# Shaping a minibinder for a YybH family protein

The target is a YybH family protein from an unclassified Sphingobium. Its binding site combines aromatic and other nonpolar side chains with lysines and small polar residues, drawn from helices, strands and loops.

Target sequence: MSANMPAEPATKAQVAVAHQIDRYIASINSGDVEAAKMLWNDSDDITFINTSGIHKGWPAINRTVHSFFRDKFITRDLRLVASPAIQVFGNTVIVEFMWDFDGVMTNGKELHTRGGRESQVYVRTSRRDWRLVHAHYSLQPPLVTPQS

Starting minibinder, 90 residues: VTVERGEPHPLTPAERRELRRLLRRIQRLKARAPRDGAAAREYERLLEVLADRLTQLGVDFDPDEIPFVIGQVGASEEDTDRLVDFFSPN

Predicted structure:
Amino acid sequence: MSANMPAEPATKAQVAVAHQIDRYIASINSGDVEAAKMLWNDSDDITFINTSGIHKGWPAINRTVHSFFRDKFITRDLRLVASPAIQVFGNTVIVEFMWDFDGVMTNGKELHTRGGRESQVYVRTSRRDWRLVHAHYSLQPPLVTPQS
Amino acid sequence: VTVERGEPHPLTPAERRELRRLLRRIQRLKARAPRDGAAAREYERLLEVLADRLTQLGVDFDPDEIPFVIGQVGASEEDTDRLVDFFSPN
């Protein structure tokens, strides 16, 4: 990533990053780890925060996210709940979206996750290329109910 | 692994109740862990206890799956019941 690269026009960056979000979702659903690798920036500093921890660098992210979804699920259906919010800051883009996931694990058990809340950060790494550098998701907590 | 794998079997009502109690405690610790280091350590320890117990019960799960599955389900009593069903053999 070069500090000398001129900023991308906001509309063009929004369209490009929206496409990358679609590719990310497709890579999870297909279990295509090589496609997923190409979305991430080629850097030791990329990070993913999920419910199991903070994972830094491609080997850790791949093991805990991409290869995990490929290897532990027979079926995978990750989908957006609504259009992502996309904010452009020159050559950096912040994305927020909500998702639902349905899958069948290799032991036949079904997992149904609702209320996923995710942010992603993309940077422009070359003239035509936007790369994922950070992702973070949590689940929307249930409403607090008095309970003993 | 410090525990031996048991034979797969349908869980007895007593085994299901034991599993439910353990999962309920794990869910409560999960909720406290971000603000309480002792709760976070106990949470991690109870995940290991769960993995060991599932192995003893003959349940077919990889230990790497446990934190993921618990993290993907909410913390309500209904969610605890879903976790019991999820970890129980059919």

All structures and shifts in binding here come from computation, not experiment.

## Helix 3 and the binder's tail

Q: Round 1 makes E65K and P89W. Binder Glu65, in helix 3, rests against target Phe68, Lys72 and Met105, while Pro89, in the binder's tail, grazes target Lys109. Would you expect these changes to help the binder engage the target?

A: No, they are predicted to hinder engagement, and the starting design stays. No reliable bound structure emerges. Lysine may be repelled by target Lys72, but either change could be responsible.

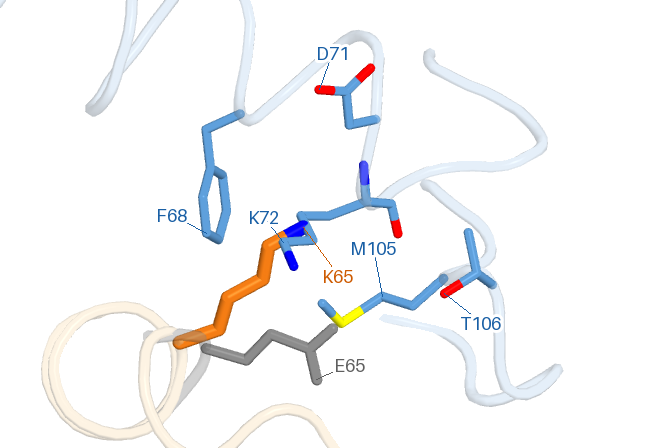
E65K laid onto the earlier pose, with the old side chain gray, the new one orange and target residues, including Phe68, Lys72 and Met105, blue. Here and below, any dashes link polar atoms that lie close in one sampled model; only those that persist from model to model count as bonds in the text.

Q: Round 2 makes Q72M. Binder Gln72, in helix 3, touches target Leu111 and Tyr137 and hydrogen-bonds to Thr113 and Tyr137. What does this do to the interaction?

A: It tightens the predicted interaction and is kept. Methionine gives up the side-chain hydrogen bonds, retains a backbone bond to target Thr113, and nestles among Trp99, Leu111, Thr113 and Tyr137. This largely nonpolar patch probably prefers a flexible, oily chain to an amide. Binder Lys30 also gains a hydrogen bond to the backbone of target Thr51.

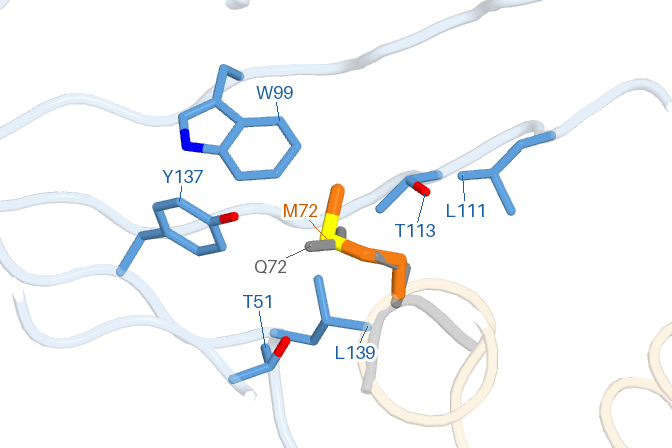
Q72M with target Trp99, Leu111, Thr113 and Tyr137.

Q: Round 3 makes F68A and G74A. Binder Phe68, in helix 3, sits against target Phe68, Phe69, Phe73 and Leu111; binder Gly74, in a loop, skims target Leu139. How does the variant bind compared with the best design so far?

A: It is predicted to bind far more weakly, with no dependable placement. Alanine probably leaves the aromatic cluster uncovered, though G74A may contribute.

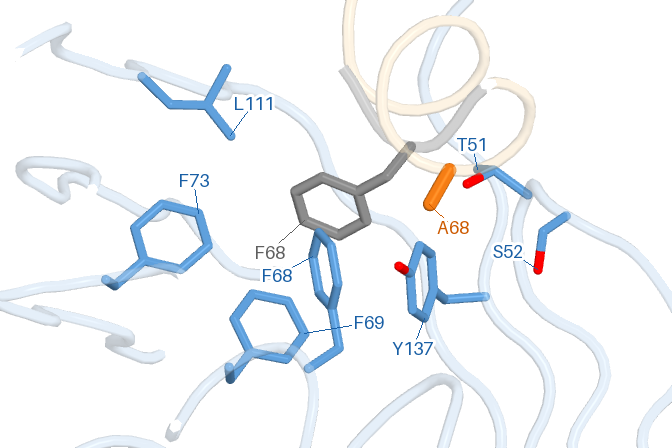
F68A with target Phe68, Phe69, Phe73 and Leu111.

Q: Round 4 makes T80I and S88E. Binder Thr80, in helix 4, has no lasting target contact; binder Ser88 hydrogen-bonds through its backbone to target Lys109. How well does the binder bind afterward?

A: Less well, by prediction. Glu88 keeps the backbone bond and Ile80 stays off the target. Binder Lys30 loses its bond to target Thr51, but the local contacts offer no explanation.

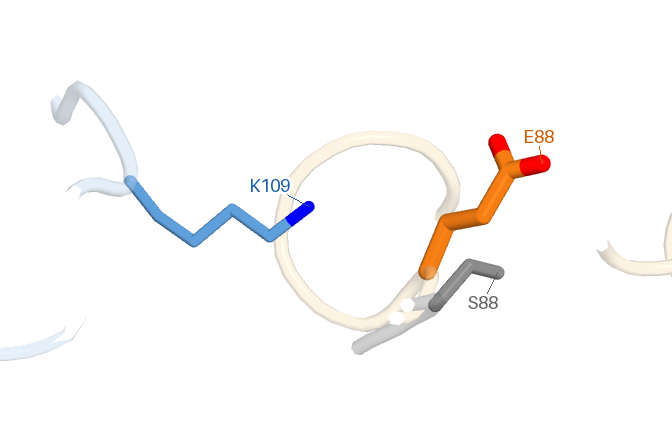
S88E with target Lys109.

Q: Round 5 makes V73F. Binder Val73, in helix 3, only brushes target Leu111 and Leu139. Would one anticipate weaker binding than with the best design so far?

A: Yes, weaker binding is predicted. The ring settles on target Leu111 and binder Glu65 gains contact with target Phe68, but the binder's Lys30 bond disappears. The bulky ring may nudge the helix from its preferred position.

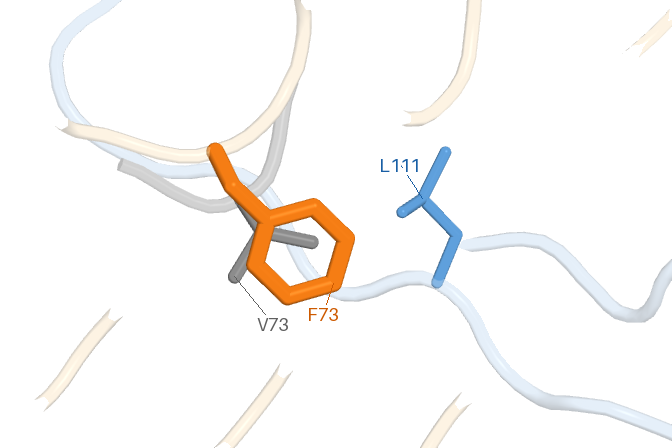
V73F with target Leu111.

## The binder's helices and nearby loops

Q: Round 6 makes R35Q and F86Y. Binder Arg35, in a loop, has no regular target partner; binder Phe86, in helix 4, lies against target Met105 and Lys109. In which direction does binding move?

A: Downward: predicted binding deteriorates. Tyr86 keeps the same partners, Gln35 finds none, and the binder's Lys30 bond is lost. The added hydroxyl may fit poorly, but its effect cannot be separated from R35Q.

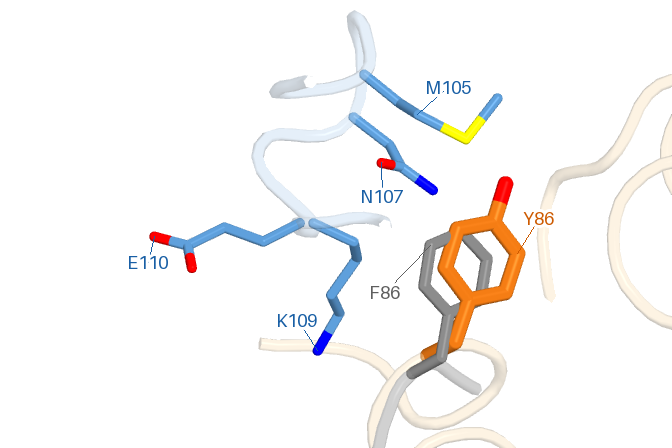
F86Y with target Met105, Asn107 and Lys109.

Q: Round 7 makes E65V and F68V. Binder Glu65 currently touches target Met105, and binder Phe68 meets the target's phenylalanine cluster and Leu111. Would you expect this pair to help engagement?

A: No, it is expected to hinder engagement. Val65 touches target Phe68 and Met105, and binder Met72 picks up target Phe69, but Val68 reaches only target Phe68. Valine seems too short to replace the ring, although neither change is tested alone. The binder's Lys30 bond also goes.

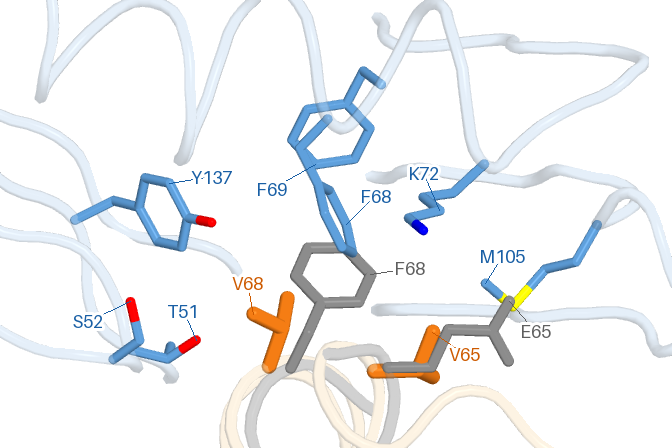
F68V and E65V with target Phe68, Phe69, Lys72 and Met105.

Q: Round 8 makes P34W and P67D. Neither binder Pro34, in a loop, nor Pro67, in helix 3, touches the target consistently. What happens to the interaction?

A: The modelled interaction tightens greatly, and both changes join Q72M. Asp67 lightly touches target Ser52, while Trp34 has no stable partner. Elsewhere, binder Phe61 gains target Met105, Asn107 and Lys109, and binder Met72 loses its backbone bond to target Thr113. Direct contacts hardly explain so large a gain; removing one or both prolines may let the backbone settle better.

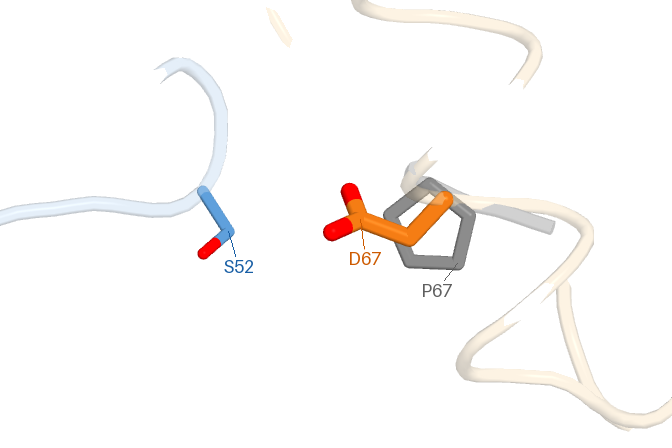
P67D with target Ser52.

Q: Round 9 makes E65D and D79F. Binder Glu65 now leans on target Lys72 and Met105; binder Asp79, in helix 4, just reaches target Pro142. How does this variant compare with the best design so far?

A: It is predicted to bind more weakly. Asp65 forms a salt bridge with target Lys72 and touches target Phe68 but leaves Met105; Phe79 finds no lasting partner. Binder Met72 regains its Thr113 backbone bond but loses target Leu139, and binder Phe61 loses target Asn107. The new polar bonds may not repay the lost packing.

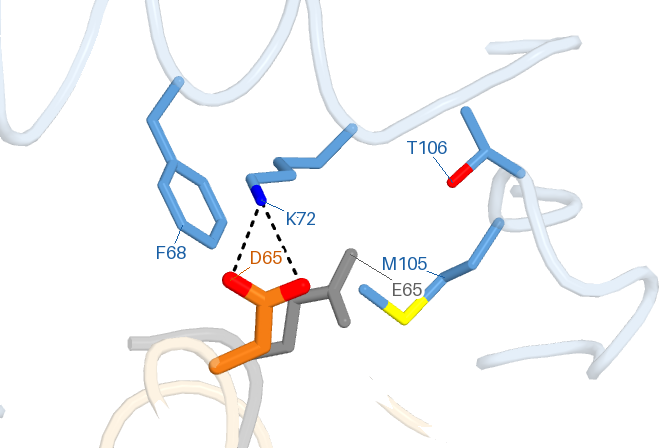
E65D with target Phe68, Lys72 and Met105.

## The target's phenylalanines and the strand around Lys109

Q: Round 10 makes D67T and F86M. Binder Asp67 grazes target Ser52; binder Phe86 now covers target Met105, Lys109 and Leu111, with a backbone bond to Lys109. How well does the binder bind afterward?

A: Less well than before, as computed. Thr67 still grazes target Ser52, but Met86 retains only Leu111. Binder Met72 and Phe61 shift contacts as in round 9, and binder Asn90 bonds to target Lys109. A slender chain probably covers this surface less well than a ring, though D67T may also cost something.

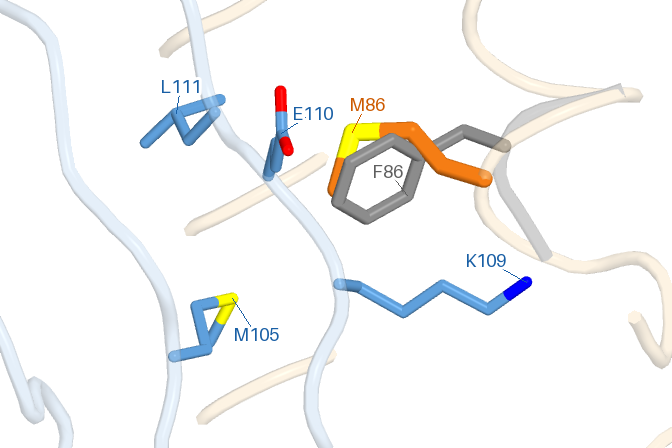
F86M with target Met105, Lys109 and Leu111.

Q: Round 11 makes F68T and D85P. Binder Phe68 occupies the target's aromatic cluster; binder Asp85, in helix 4, has only glancing contact with target Lys109. Would one anticipate weaker binding?

A: Yes, much weaker binding is predicted, and the binder cannot be placed reliably. A small polar side chain probably suits the cluster poorly, and proline may disrupt helix 4.

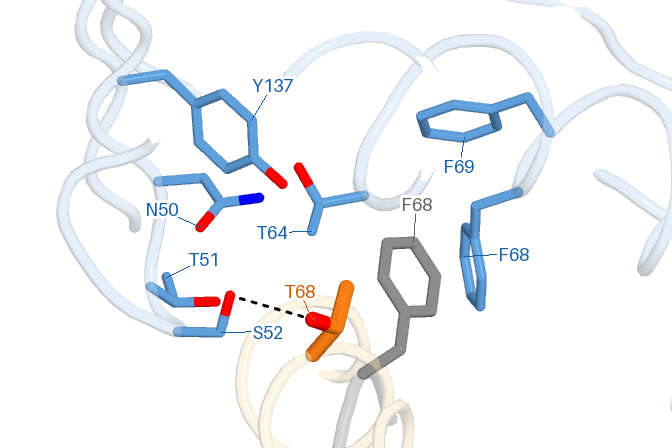
F68T with target Phe68, Phe69 and Tyr137.

Q: Round 12 makes F68L alone, replacing the binder ring that meets target Phe68, Phe69, Phe73 and Leu111. Which way does binding move?

A: Downward: computed binding weakens. Leucine still touches the target phenylalanines but misses Leu111. This isolated change suggests that being nonpolar is not enough here, and that the ring's reach and flat shape matter.

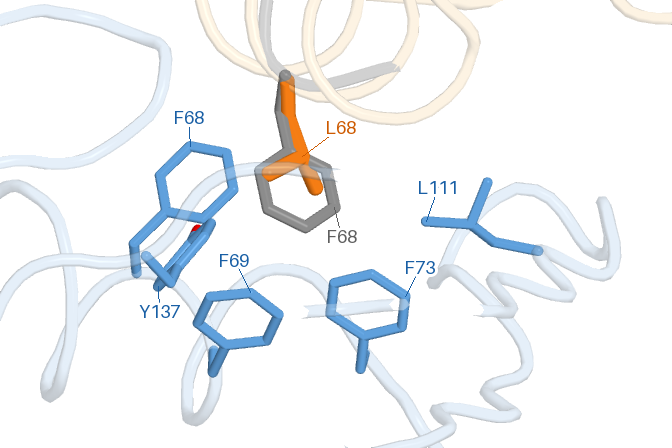
F68L with target Phe68, Phe69, Phe73 and Leu111.

Q: Round 13 pairs F68L with F87A. Binder Phe68 sits in the aromatic cluster, while binder Phe87, in helix 4, scarcely reaches target Lys109. Would you expect these changes to help engagement?

A: No, they are predicted to hinder it severely, leaving no trustworthy bound structure. Since F68L alone costs less, F87A appears to add harm. Binder Phe87 may support the binder's own fold.

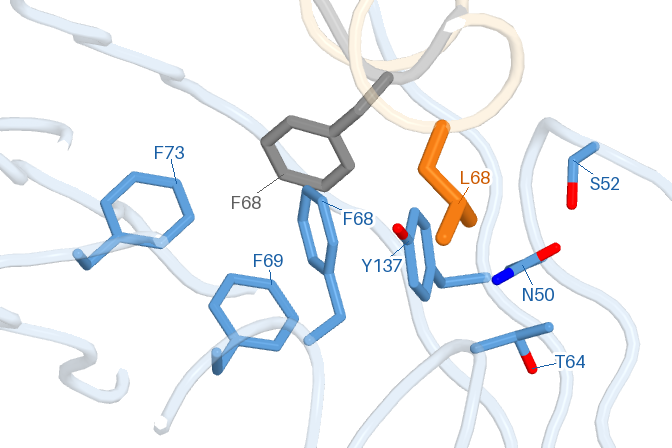
F68L with target Phe68, Phe69, Phe73 and Tyr137.

Q: Round 14 makes F86N. Binder Phe86 lies across target Met105, Lys109 and Leu111. What does this change do to the interaction?

A: It loosens the predicted interaction greatly, and no convincing pose remains. A short polar amide probably cannot replace a ring against methionine, leucine and the hydrocarbon stem of lysine.

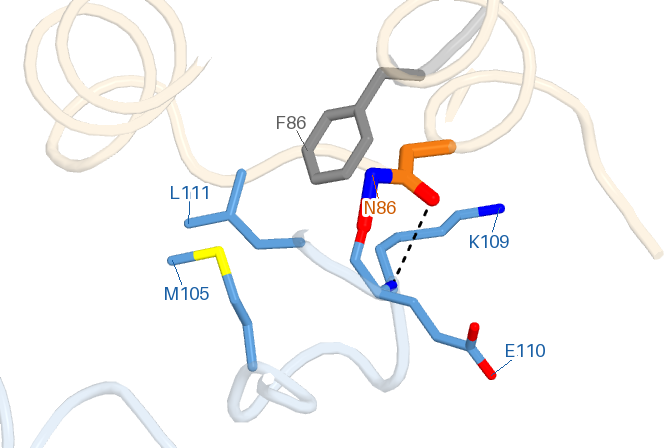
F86N with target Met105, Lys109 and Leu111.

## The target's Asn107 loop and neighboring strands

Q: Round 15 makes F61Q and V73I. Binder Phe61, in a loop, rests on target Met105, Asn107 and Lys109; binder Val73 now has no persistent target contact. How does the variant bind compared with the best design so far?

A: It is predicted to bind more tightly, and both changes are kept. Gln61 trades the ring's packing for a hydrogen bond to target Asn107, and Ile73 reaches target Leu111. An amide plausibly suits the polar loop, while isoleucine may add reach without phenylalanine's bulk. Either could supply the gain.

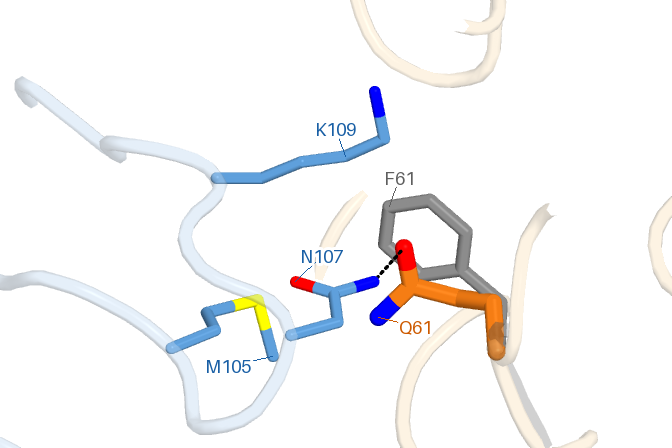
F61Q with target Met105, Asn107 and Lys109.

Q: Round 16 makes E65M and F86D. Binder Glu65 touches target Lys72 and Met105; binder Phe86 spans target Met105, Lys109 and Leu111. How well does the binder bind afterward?

A: Far less well, by prediction. Met65 adds target Phe68 and Phe73, but Asp86 merely brushes Lys109. Binder Gln61 loses its hydrogen bond, and binder Met72 trades target Leu111 for Thr51. Given F86N, the lost ring is the likelier cause, and a charge opposite to lysine's seems no substitute.

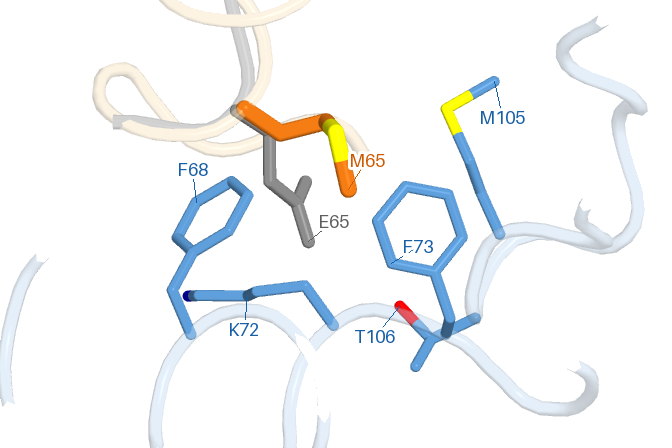
E65M with target Phe68, Lys72, Phe73 and Met105.

Q: Round 17 makes Q61T and M72F. Binder Gln61 bonds to target Asn107; binder Met72 touches target Leu111, Thr113, Tyr137 and Leu139. Would one anticipate weaker binding?

A: Yes, far weaker binding is expected. Phe72 keeps those partners and adds target Trp99, but Thr61 loses hold of Asn107, and binder Phe86 leaves target Leu111. Threonine may be too short, or the rigid ring may displace its neighbors.

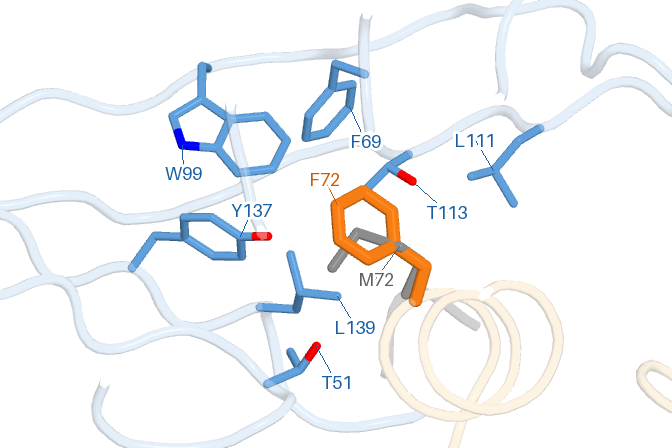
M72F with target Trp99, Leu111, Thr113, Tyr137 and Leu139.

Q: Round 18 makes D60Y and F87Q. Binder Asp60, in a loop, has a backbone hydrogen bond to target Asn107; binder Phe87 skims target Lys109. In which direction does binding move?

A: Sharply downward, as modelled. The binder shifts: Tyr60 leans on target Lys109, Gln87 has no lasting contact, and binder Asp64 touches target Phe68 and forms a salt bridge with target Arg63. Binder Lys30 and Gln61 lose their hydrogen bonds, and binder Glu65 leaves target Met105. Losing Phe87 may again unsettle the fold, though D60Y could also drive the shift.

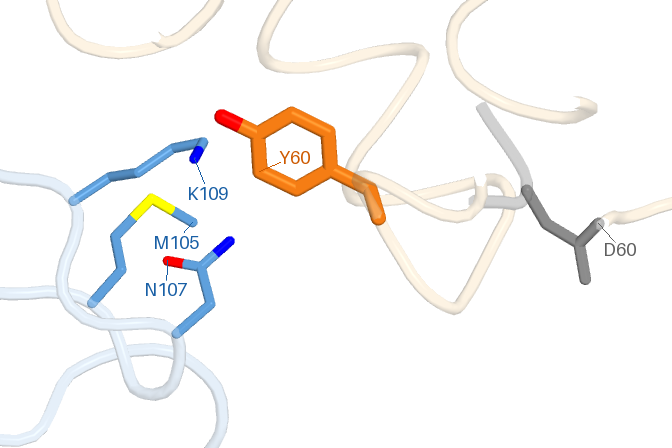
D60Y with target Met105, Asn107 and Lys109, the old binder laid onto the new pose.

## The whole interface

The best design overall comes from round 15 and carries P34W, F61Q, P67D, Q72M and V73I. It is predicted to bind far better than the start, with a confidently modelled interface.

Final sequence: VTVERGEPHPLTPAERRELRRLLRRIQRLKARAWRDGAAAREYERLLEVLADRLTQLGVDQDPDEIDFVIGMIGASEEDTDRLVDFFSPN

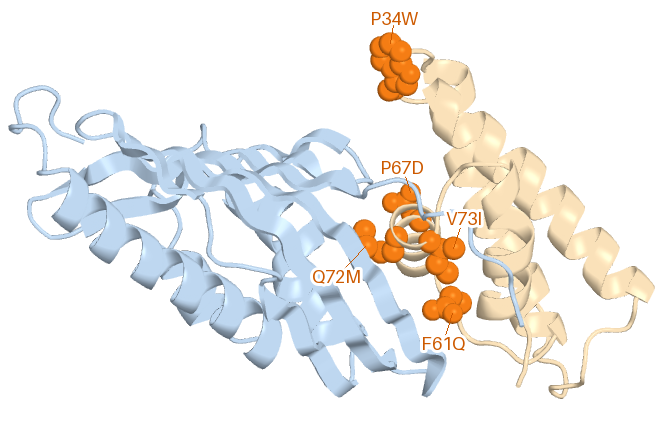
The final complex, with the target pale blue, the binder pale orange and side chains that differ from the start as orange spheres.

The predictions favor a nonpolar center built on binder positions 68, 72 and 86. Phenylalanine at 68 meets the target's aromatic cluster, flexible methionine at 72 fits beside target Leu111 and Tyr137, and phenylalanine at 86 covers target Met105, Lys109 and Leu111. Binder Val69 and Ile73 add modest aliphatic packing, and Glu65 lies along target Lys72 and Met105.

Around this center, the favored design has a polar rim. Binder Lys30 bonds to target Thr51, Asp67 to target Ser52, Asp60 and Gln61 to target Asn107, and Ser88 to target Lys109, while binder Asp62 pairs with target Lys72. Replacing the binder's prolines at 34 and 67 is favored as a pair.

The predictions argue against smaller or polar side chains at binder positions 68 and 86 and against a bulky ring at 73. Less certainly, since the evidence comes from paired changes, they discourage a ring at 72 and the removal of Glu65 or Phe87. Added contacts seldom appear to pay when they cost the binder its hold at 68 or 86.